# Editing a minibinder against a VRR-NUC domain-containing protein

The target is a VRR-NUC domain-containing protein.

Target sequence: MKIKSYKCPQCGREYNYANASGLKLCRACGCELDSLTVYSTDDGSTASDQTAETKRENREAEEQEALFVWAEYQSAAHPELNFLYHIPNEGKRSVAYGAALRRQGMKKGVPDLCLPVARGKYHGLYIEMKAGRNKPTVDQQWWLEALERQGFRAVWCSGWERAKEEISEYLKL

Starting binder: SKREELRRAFRFVRRLARRFDRKKREALERFLEENKEEALKSGDLKAFLRAFAAEMKKNDVPPALVRVFEEPAQ

Predicted structure:
């Protein structure tokens, strides 16, 4: 599948609208996006690219698993950690199963983790997990910003230790 | 108490070890049985957890999980 890219005319930030439409303001600079530059890119679906994608997903899964091992260990002292849960948006699926999940409301880019514990002004915490040098996709970044606008704290973390720090700081609010 | 913290840690690492394949599980459970009495005598939770992490590493446990125990929690 070719992925269309859009570029903010003011600041040059690139966007991907693979499963979203109607974005009106640039999330980086706030300018109106009614004149985005459009160009096509391939998604890099060669065998070596699919192997790299699988390795990236495995590393993220290992970091996420480690976070939950930490959370389980600490839950005796910090019972709020029992509310931390995984939103299972990732993983390889058959075409039919993937289509069924989308019909049931699964949405691309939703963060991996939620801690539904209110603290300070926030209604809860969402975390997008990453490993290594990986960064959020455009869809993932859109969700983080949208959740912030709805009164949640929403961050992305490279590695479980960063996620642990965010959760610990959040619980002190 | 330090003994209660250590006993809780023993139960936790035993439960964690059971998530791994048989070879890793048996090595980690053996380590626990061989080292828990010394850990109770010393009362040193951090030292026990770091030694457990080293055993995990020797047995090819993924590095992300090893790091959970290399830095003492709390």
């Amino acid at each position: 599948m070719k992925i269309k890219s859009y570029k903010c005319p003011q600041c040059g930030r690139e966007y991907n609208y693979a499963n979203a439409s109607g974005l009106k303001l640039c999330r980086a600079c706030g300018c109106e996006l009614d004149s985005l530059t459009v160009y096509s890119t391939d998604d890099g679906s060669t065998a070596s690219d699919q192997t790299a994608e699988t390795k990236r997903e495995n590393r993220e899964a290992e970091e996420q698993e480690a976070l939950f091992v930490w959370a389980e260990y600490q839950s005796a002292a910090h019972p709020e950690l029992n509310f931390l849960y995984h939103i299972p948006n990732e993983g390889k699926r058959s075409v039919a199963y993937g289509a069924a999940l989308r019909r049931q409301g699964m949405k691309k880019g939703v963060p991996d983790l939620c801690l539904p514990v209110a603290r300070g002004k926030y209604h809860g915490l969402y975390i997008e997990m990453k490993a290594g040098r990986n960064k959020p996709t455009v869809d993932q970044q859109w969700w983080l910003e949208a959740l912030e606008r709805q009164g949640f704290r929403a961050v992305w973390c490279s590695g479980w230790e960063r996620a642990k720090e965010e959760i610990s700081e959040y619980l002190k609010l | 108490s330090k003994r209660e913290e250590l006993r809780r840690a023993f139960r936790f690492v035993r439960r964690l070890a059971r998530r791994f394949d048989r070879k890793k599980r048996e090595a980690l459970e053996r380590f626990l049985e061989e080292n828990k009495e010394e850990a109770l005598k010393s009362g040193d939770l951090k030292a026990f957890l770091r030694a457990f992490a080293a055993e995990m590493k020797k047995n090819d446990v993924p590095p992300a999980l090893v790091r959970v125990f290399e830095e003492p929690a709390q």

Every structure and binding outcome here is computed, and none has been measured.

## Helix 1 and the start of helix 4

Problem: What does p.Arg8Ala do in the binder's first helix?

Solution: It performs about the same as the parent sequence in silico and is not kept. Arg8 rests against target Ala76, whereas alanine makes no lasting contact. That small peripheral contact seems to contribute little at this stage.

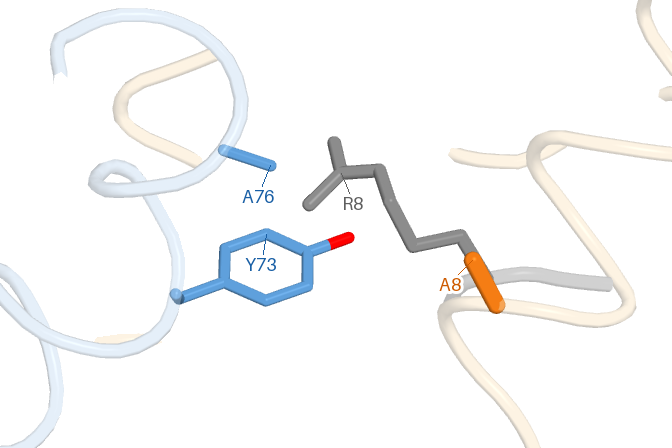
The p.Arg8Ala edit near target Tyr73 and Ala76, with the old side chain in gray, the new one in orange and target residues in blue. Dashes in these pictures mark polar contacts in a single prediction; the text goes by what most predictions agree on, which may be fewer bonds.

Problem: How does p.Arg19Leu+p.Ala64Ser+p.Ala73Met fare, with edits in helices 1 and 4?

Solution: The trio underperforms in silico and is dropped. Leucine cannot replace the salt bridge from binder Arg19 to target Glu72. Ser64 keeps the backbone hydrogen bond to target Trp160 and adds a hydrogen bond to the backbone of target Glu62. Met73 only grazes target Trp70 and Gln74, where alanine sat against Gln74. Binder Arg67 also slips off Trp160. Any of the edits could be responsible.

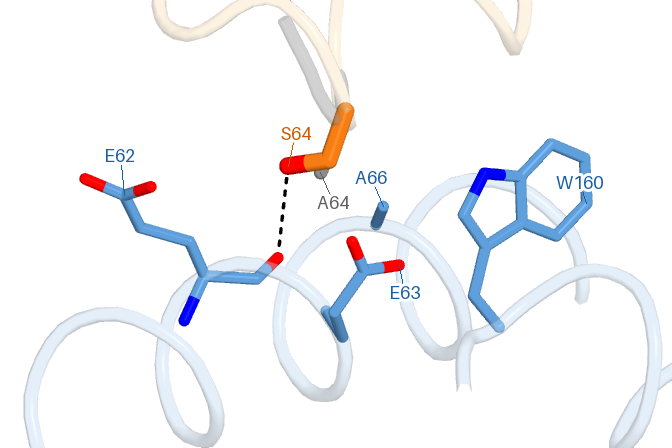
The p.Ala64Ser edit beside target Glu62, Glu63, Ala66 and Trp160.

Problem: What happens with p.Leu65His, early in helix 4?

Solution: This edit underperforms the parent sequence in silico, so leucine stays. Leu65 lies against target Glu65 and Ala66, while histidine reaches only Glu65. A flat, polar ring is probably a poorer partner than leucine for the methyl group of Ala66.

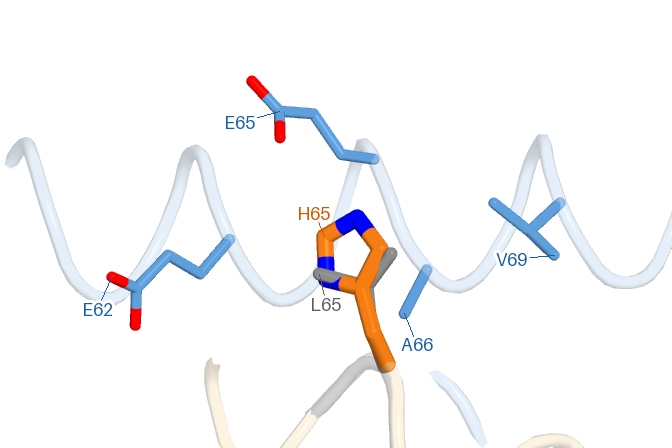
The p.Leu65His edit among target Glu62, Glu65, Ala66 and Val69.

## Around target Tyr73 and Glu62

Problem: Where does p.Leu49Phe+p.Pro62Thr, in helix 3 and the loop before helix 4, leave the design?

Solution: The pair outperforms in silico and becomes the parent sequence. Binder Leu49 only brushes target Tyr73, but the larger phenylalanine settles against it. Thr62 touches target Glu62, as proline did. Meanwhile, binder Leu65 shifts from target Glu65 to the more hydrophobic Val69, and binder Arg67 leaves target Trp160. Fuller coverage of Tyr73 is a plausible explanation, though neither edit is tested alone.

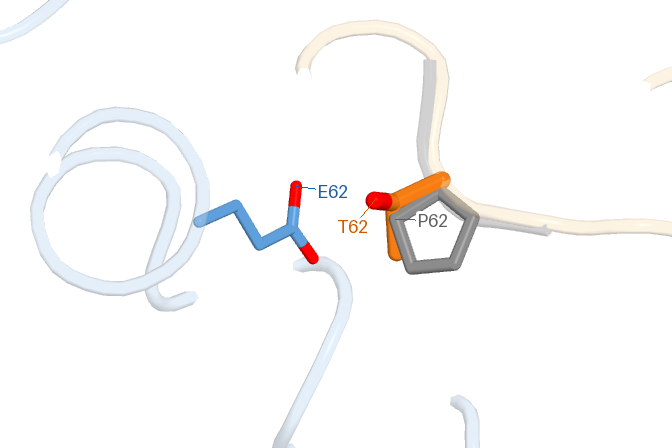
The p.Pro62Thr edit beside target Glu62, with the old binder laid onto the new pose.

Problem: What comes of p.Ala9Leu+p.Arg19Ala+p.Phe69Ala, across helices 1 and 4?

Solution: It underperforms by a wide margin in silico and is discarded. Leu9 makes fuller contact with target Tyr73 than alanine did, and binder Glu71 gains a salt bridge to target Lys164. However, Ala19 gives up the salt bridge to target Glu72, Ala69 no longer reaches target Val69, and binder Ala64 loses its backbone hydrogen bond to target Trp160. Removing the phenylalanine ring may leave a hydrophobic gap, but this trial cannot separate the causes.

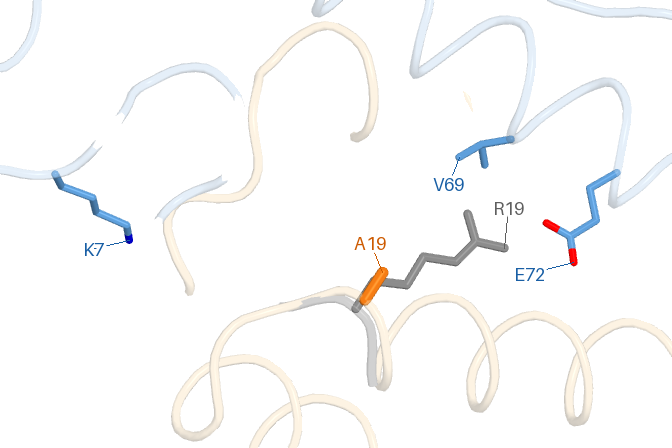
The p.Arg19Ala edit, shown with target Lys7, Val69 and Glu72.

Problem: How does the binder's loop respond to p.Thr62Gln?

Solution: Glutamine outperforms threonine in silico and is carried forward. Both lie against target Glu62, but Gln62 also hydrogen bonds to its backbone. The longer reach of an amide side chain likely accounts for the gain.

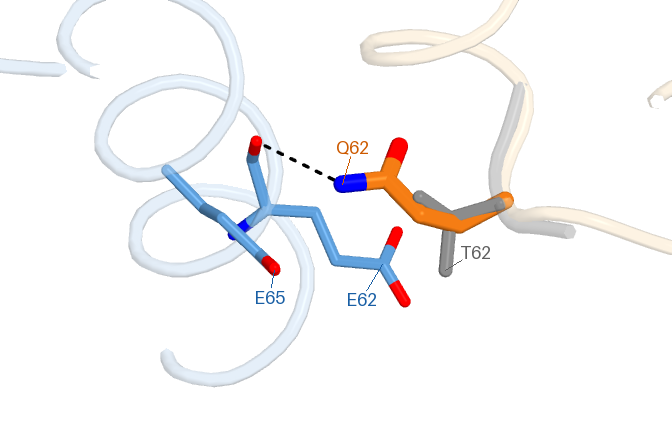
The p.Thr62Gln edit near target Glu62 and Glu65.

Problem: What is the effect of p.Phe49His+p.Glu71Thr, in helices 3 and 4?

Solution: The result is level with the parent sequence in silico, and neither edit is adopted. His49 preserves the ring contact with target Tyr73 and adds a hydrogen bond, while binder Phe69 also meets that tyrosine. Binder Arg8, which in the parent sequence now touches and hydrogen bonds to Tyr73, loses those interactions. Thr71 gives up only faint contacts with target Trp160, Glu161 and Lys164. The gains and losses may cancel.

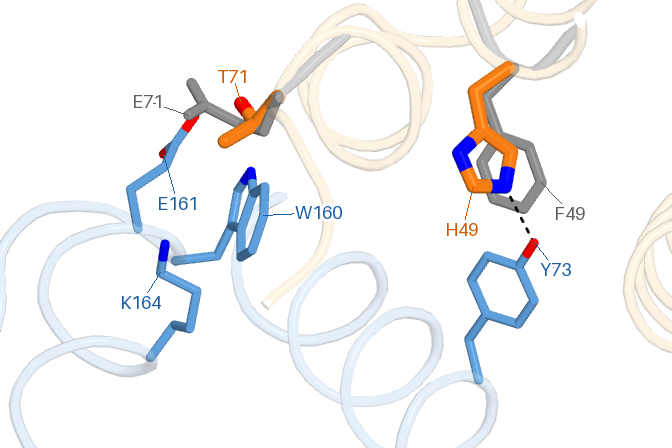
The p.Phe49His+p.Glu71Thr edits, with target Tyr73, Trp160, Glu161 and Lys164.

## Helix 4 and target Trp160

Problem: How does helix 4 take to p.Ala64Pro+p.Glu71Asp+p.Pro72Leu?

Solution: Together these outperform in silico, and all enter the parent sequence. Pro64 retains the backbone hydrogen bond to target Trp160 and extends its contact from target Glu63 to Glu62. Asp71 sits against Trp160 and forms a salt bridge with target Lys164, both of which glutamate only skimmed. Leu72 reaches target Tyr73, where proline had no stable contact. Binder Ala9 also meets Tyr73, although binder Gln62 loses its hydrogen bond.

Proline generally suits the start of a helix better than its later turns, so both proline edits may help the fold. The credit belongs to the set.

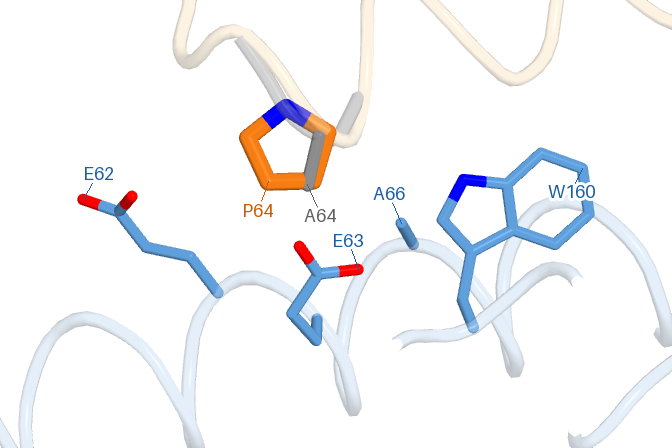
The p.Ala64Pro edit beside target Glu62, Glu63, Ala66 and Trp160.

Problem: What does p.Arg67Ser change in the same helix?

Solution: In silico it roughly matches the parent sequence, which stays as it is. Arg67 forms salt bridges with target Glu63 and Glu161 and leans on target Trp160. Serine replaces all this with a hydrogen bond to Trp160. Perhaps the salt bridges are worth little because water competes for the charges, or perhaps the new bond compensates.

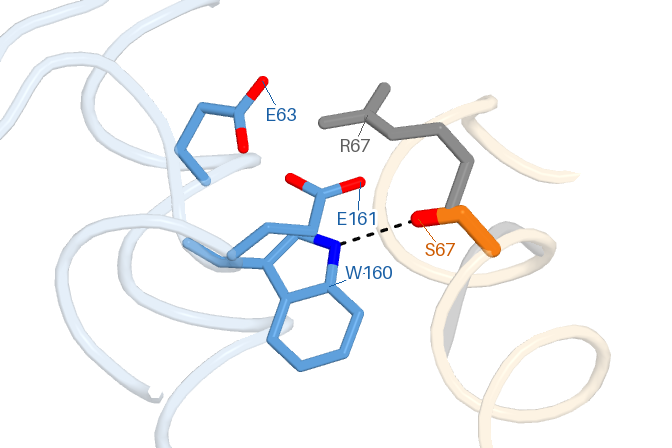
The p.Arg67Ser edit near target Glu63, Trp160 and Glu161.

Problem: How does p.Arg8Gly+p.Val68Tyr, in helices 1 and 4, compare?

Solution: This pair underperforms heavily in silico and is set aside. Gly8 loses arginine's hydrogen bonds to target Tyr73 and its contacts with Tyr73 and Ala76. Binder Val68 nestles among target Ala66, Trp70 and Trp160, whereas tyrosine trades Ala66 for Val69. Binder Arg67 and Asp71 come away from Trp160, and binder Ala9 from Tyr73.

The bulky ring may wedge helix 4 outward, and glycine may loosen helix 1. The earlier tolerance of alanine at position 8 does not settle the matter, since Arg8 had yet to engage Tyr73.

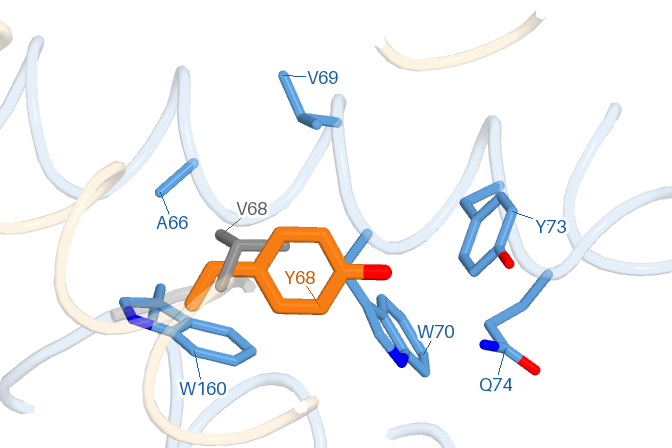
The p.Val68Tyr edit among target Ala66, Val69, Trp70, Tyr73, Gln74 and Trp160.

## The patch at target Val69 and Tyr73

Problem: What follows from p.Phe12Leu+p.Gln62Leu+p.Asp71Glu, spanning helix 1, the loop and helix 4?

Solution: The combination underperforms in silico and is not retained. Each new residue keeps its predecessor's target partners: Leu12 has Val69, Glu72 and Tyr73, Leu62 has Glu62, and Glu71 has Trp160 and Lys164. The losses fall elsewhere in helix 1, where Arg8 drops a hydrogen bond to target Tyr73, Ala9 leaves that ring, and Leu16 leaves target Val69. A smaller residue at position 12 might reseat the helix, but the edited residues' own contacts do not explain the result.

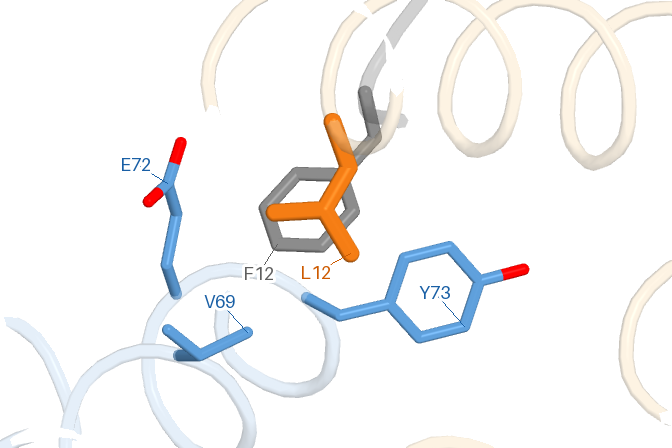
The p.Phe12Leu edit against target Val69, Glu72 and Tyr73.

Problem: What does p.Phe69Asn do in the middle of helix 4?

Solution: Asparagine underperforms severely in silico, so phenylalanine remains. Binder Phe69 lies against target Val69, while the variant cannot be placed on the target reliably enough to read its contacts. Together with the earlier trial containing Ala69, this suggests that a large hydrophobic side chain is needed here, for the interface, the binder's own fold, or both.

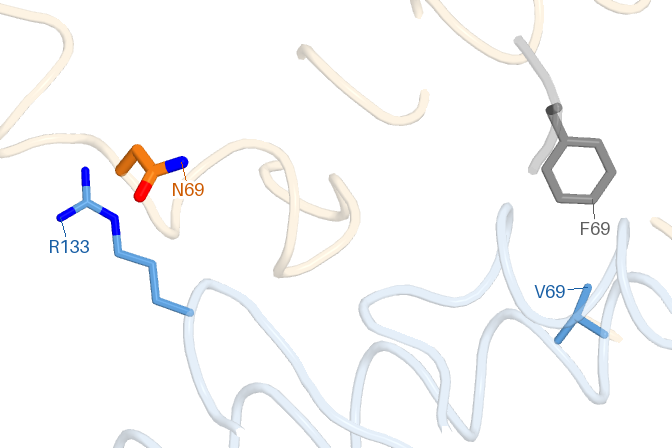
The p.Phe69Asn variant laid onto the earlier design's pose, with target Val69 and Arg133.

Problem: How does p.Leu72Ser fare, near the end of helix 4?

Solution: It underperforms the parent sequence in silico and is left behind. Serine fails to hold leucine's contact with target Tyr73, and binder Ala9 loses that ring too. Neither proline nor serine maintains contact from here, so leucine's longer nonpolar side chain appears useful.

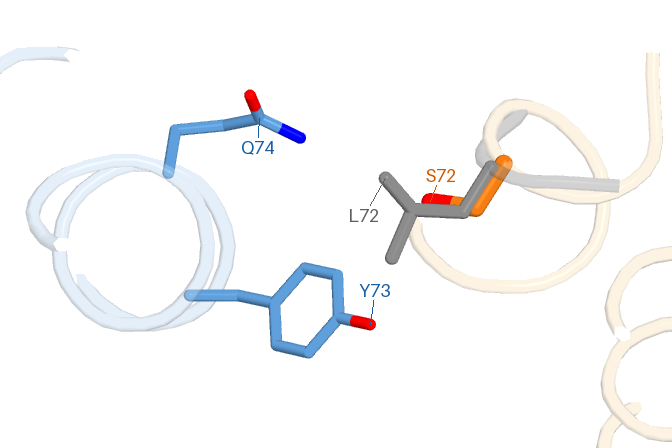
The p.Leu72Ser edit near target Tyr73 and Gln74.

## The charged rim

Problem: What is the outcome of p.Pro64Thr+p.Asp71Asn in helix 4?

Solution: These edits underperform in silico and are not kept. Thr64 still touches target Glu62 and Glu63 but lacks the backbone hydrogen bond to target Trp160, which binder Arg67 also leaves. Asn71 stays against Trp160, but the salt bridge to target Lys164 becomes a hydrogen bond. Either the missing charge or threonine's poorer fit to a helix could matter.

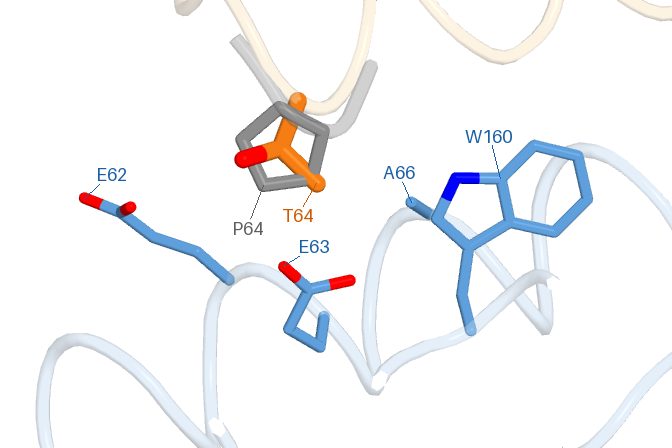
The p.Pro64Thr edit beside target Glu62, Glu63, Ala66 and Trp160.

Problem: How does helix 1 respond to p.Arg19His?

Solution: Histidine ties with arginine in silico, more or less, and the parent sequence stands. Binder Arg19 now pairs with target Glu65, while His19 has no persistent partner. Binder Ala9 and Leu65 also lose target Tyr73 and Ala66, respectively. The salt bridge looks dispensable here, hinting that the earlier setbacks involving position 19 owe more to the accompanying edits.

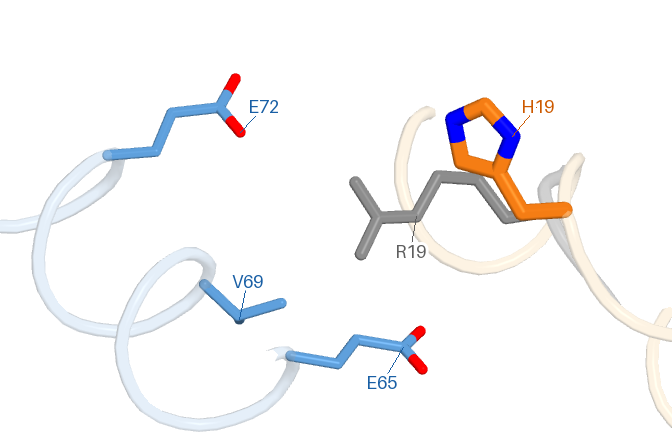
The p.Arg19His edit near target Glu65, Val69 and Glu72.

Problem: What happens when p.Pro64Ala restores the starting residue at the head of helix 4?

Solution: Performance in silico is about unchanged, and Pro64 stays. Alanine keeps the contacts with target Glu62 and Glu63, but the backbone hydrogen bond to target Trp160 disappears, as does binder Arg67's contact with that ring. The same losses accompany p.Pro64Thr+p.Asp71Asn, so they probably do not explain that setback alone. The earlier gain that introduced Pro64 also likely owes more to Asp71, Leu72 or both.

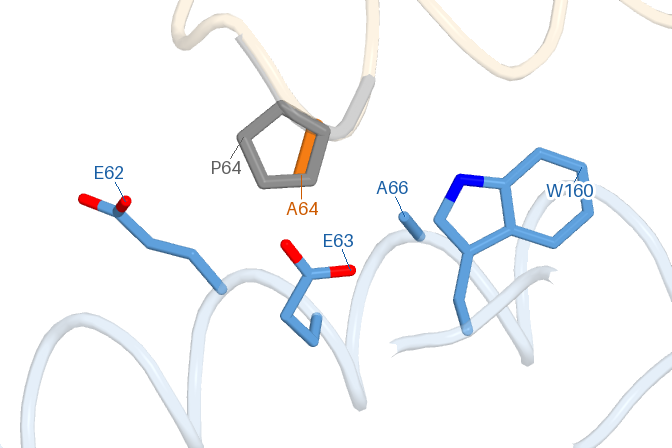
The p.Pro64Ala edit beside target Glu62, Glu63, Ala66 and Trp160.

## The whole interface

The best design carries p.Leu49Phe+p.Pro62Gln+p.Ala64Pro+p.Glu71Asp+p.Pro72Leu. It far outperforms the starting binder in silico, and its interface is predicted with confidence.

Final binder: SKREELRRAFRFVRRLARRFDRKKREALERFLEENKEEALKSGDLKAFFRAFAAEMKKNDVQPPLVRVFEDLAQ

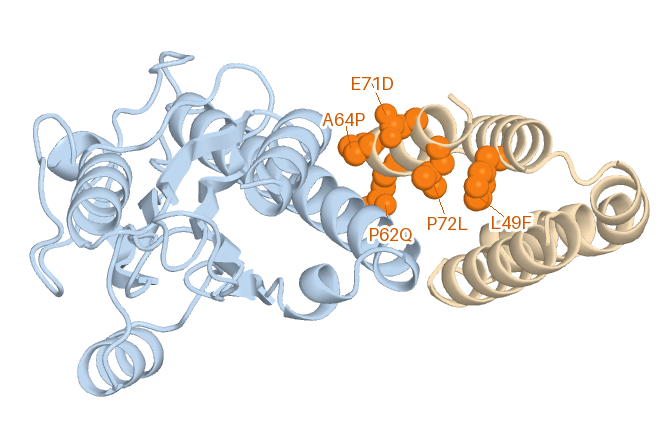
The final complex, with the target in pale blue, the binder in pale orange and side chains that differ from the start as orange spheres.

The predictions favor hydrophobic coverage of the target helix bearing Ala66, Val69, Trp70 and Tyr73. Binder Leu65, Phe69 and Leu72 have the clearest support, since a polar replacement at each underperforms on its own. With less certainty, they favor rings at binder positions 12 and 49 beside target Tyr73, and a compact valine at 68 beside target Trp70 and Trp160.

Around that patch, they favor glutamine over threonine at binder position 62, proline or alanine at 64, and possibly an acidic residue at 71 facing target Lys164. The salt bridges from binder Arg19 and Arg67 each appear replaceable. Above all, the predictions argue against small or polar residues at binder position 69, and against pairing glycine at 8 with a bulky ring at 68.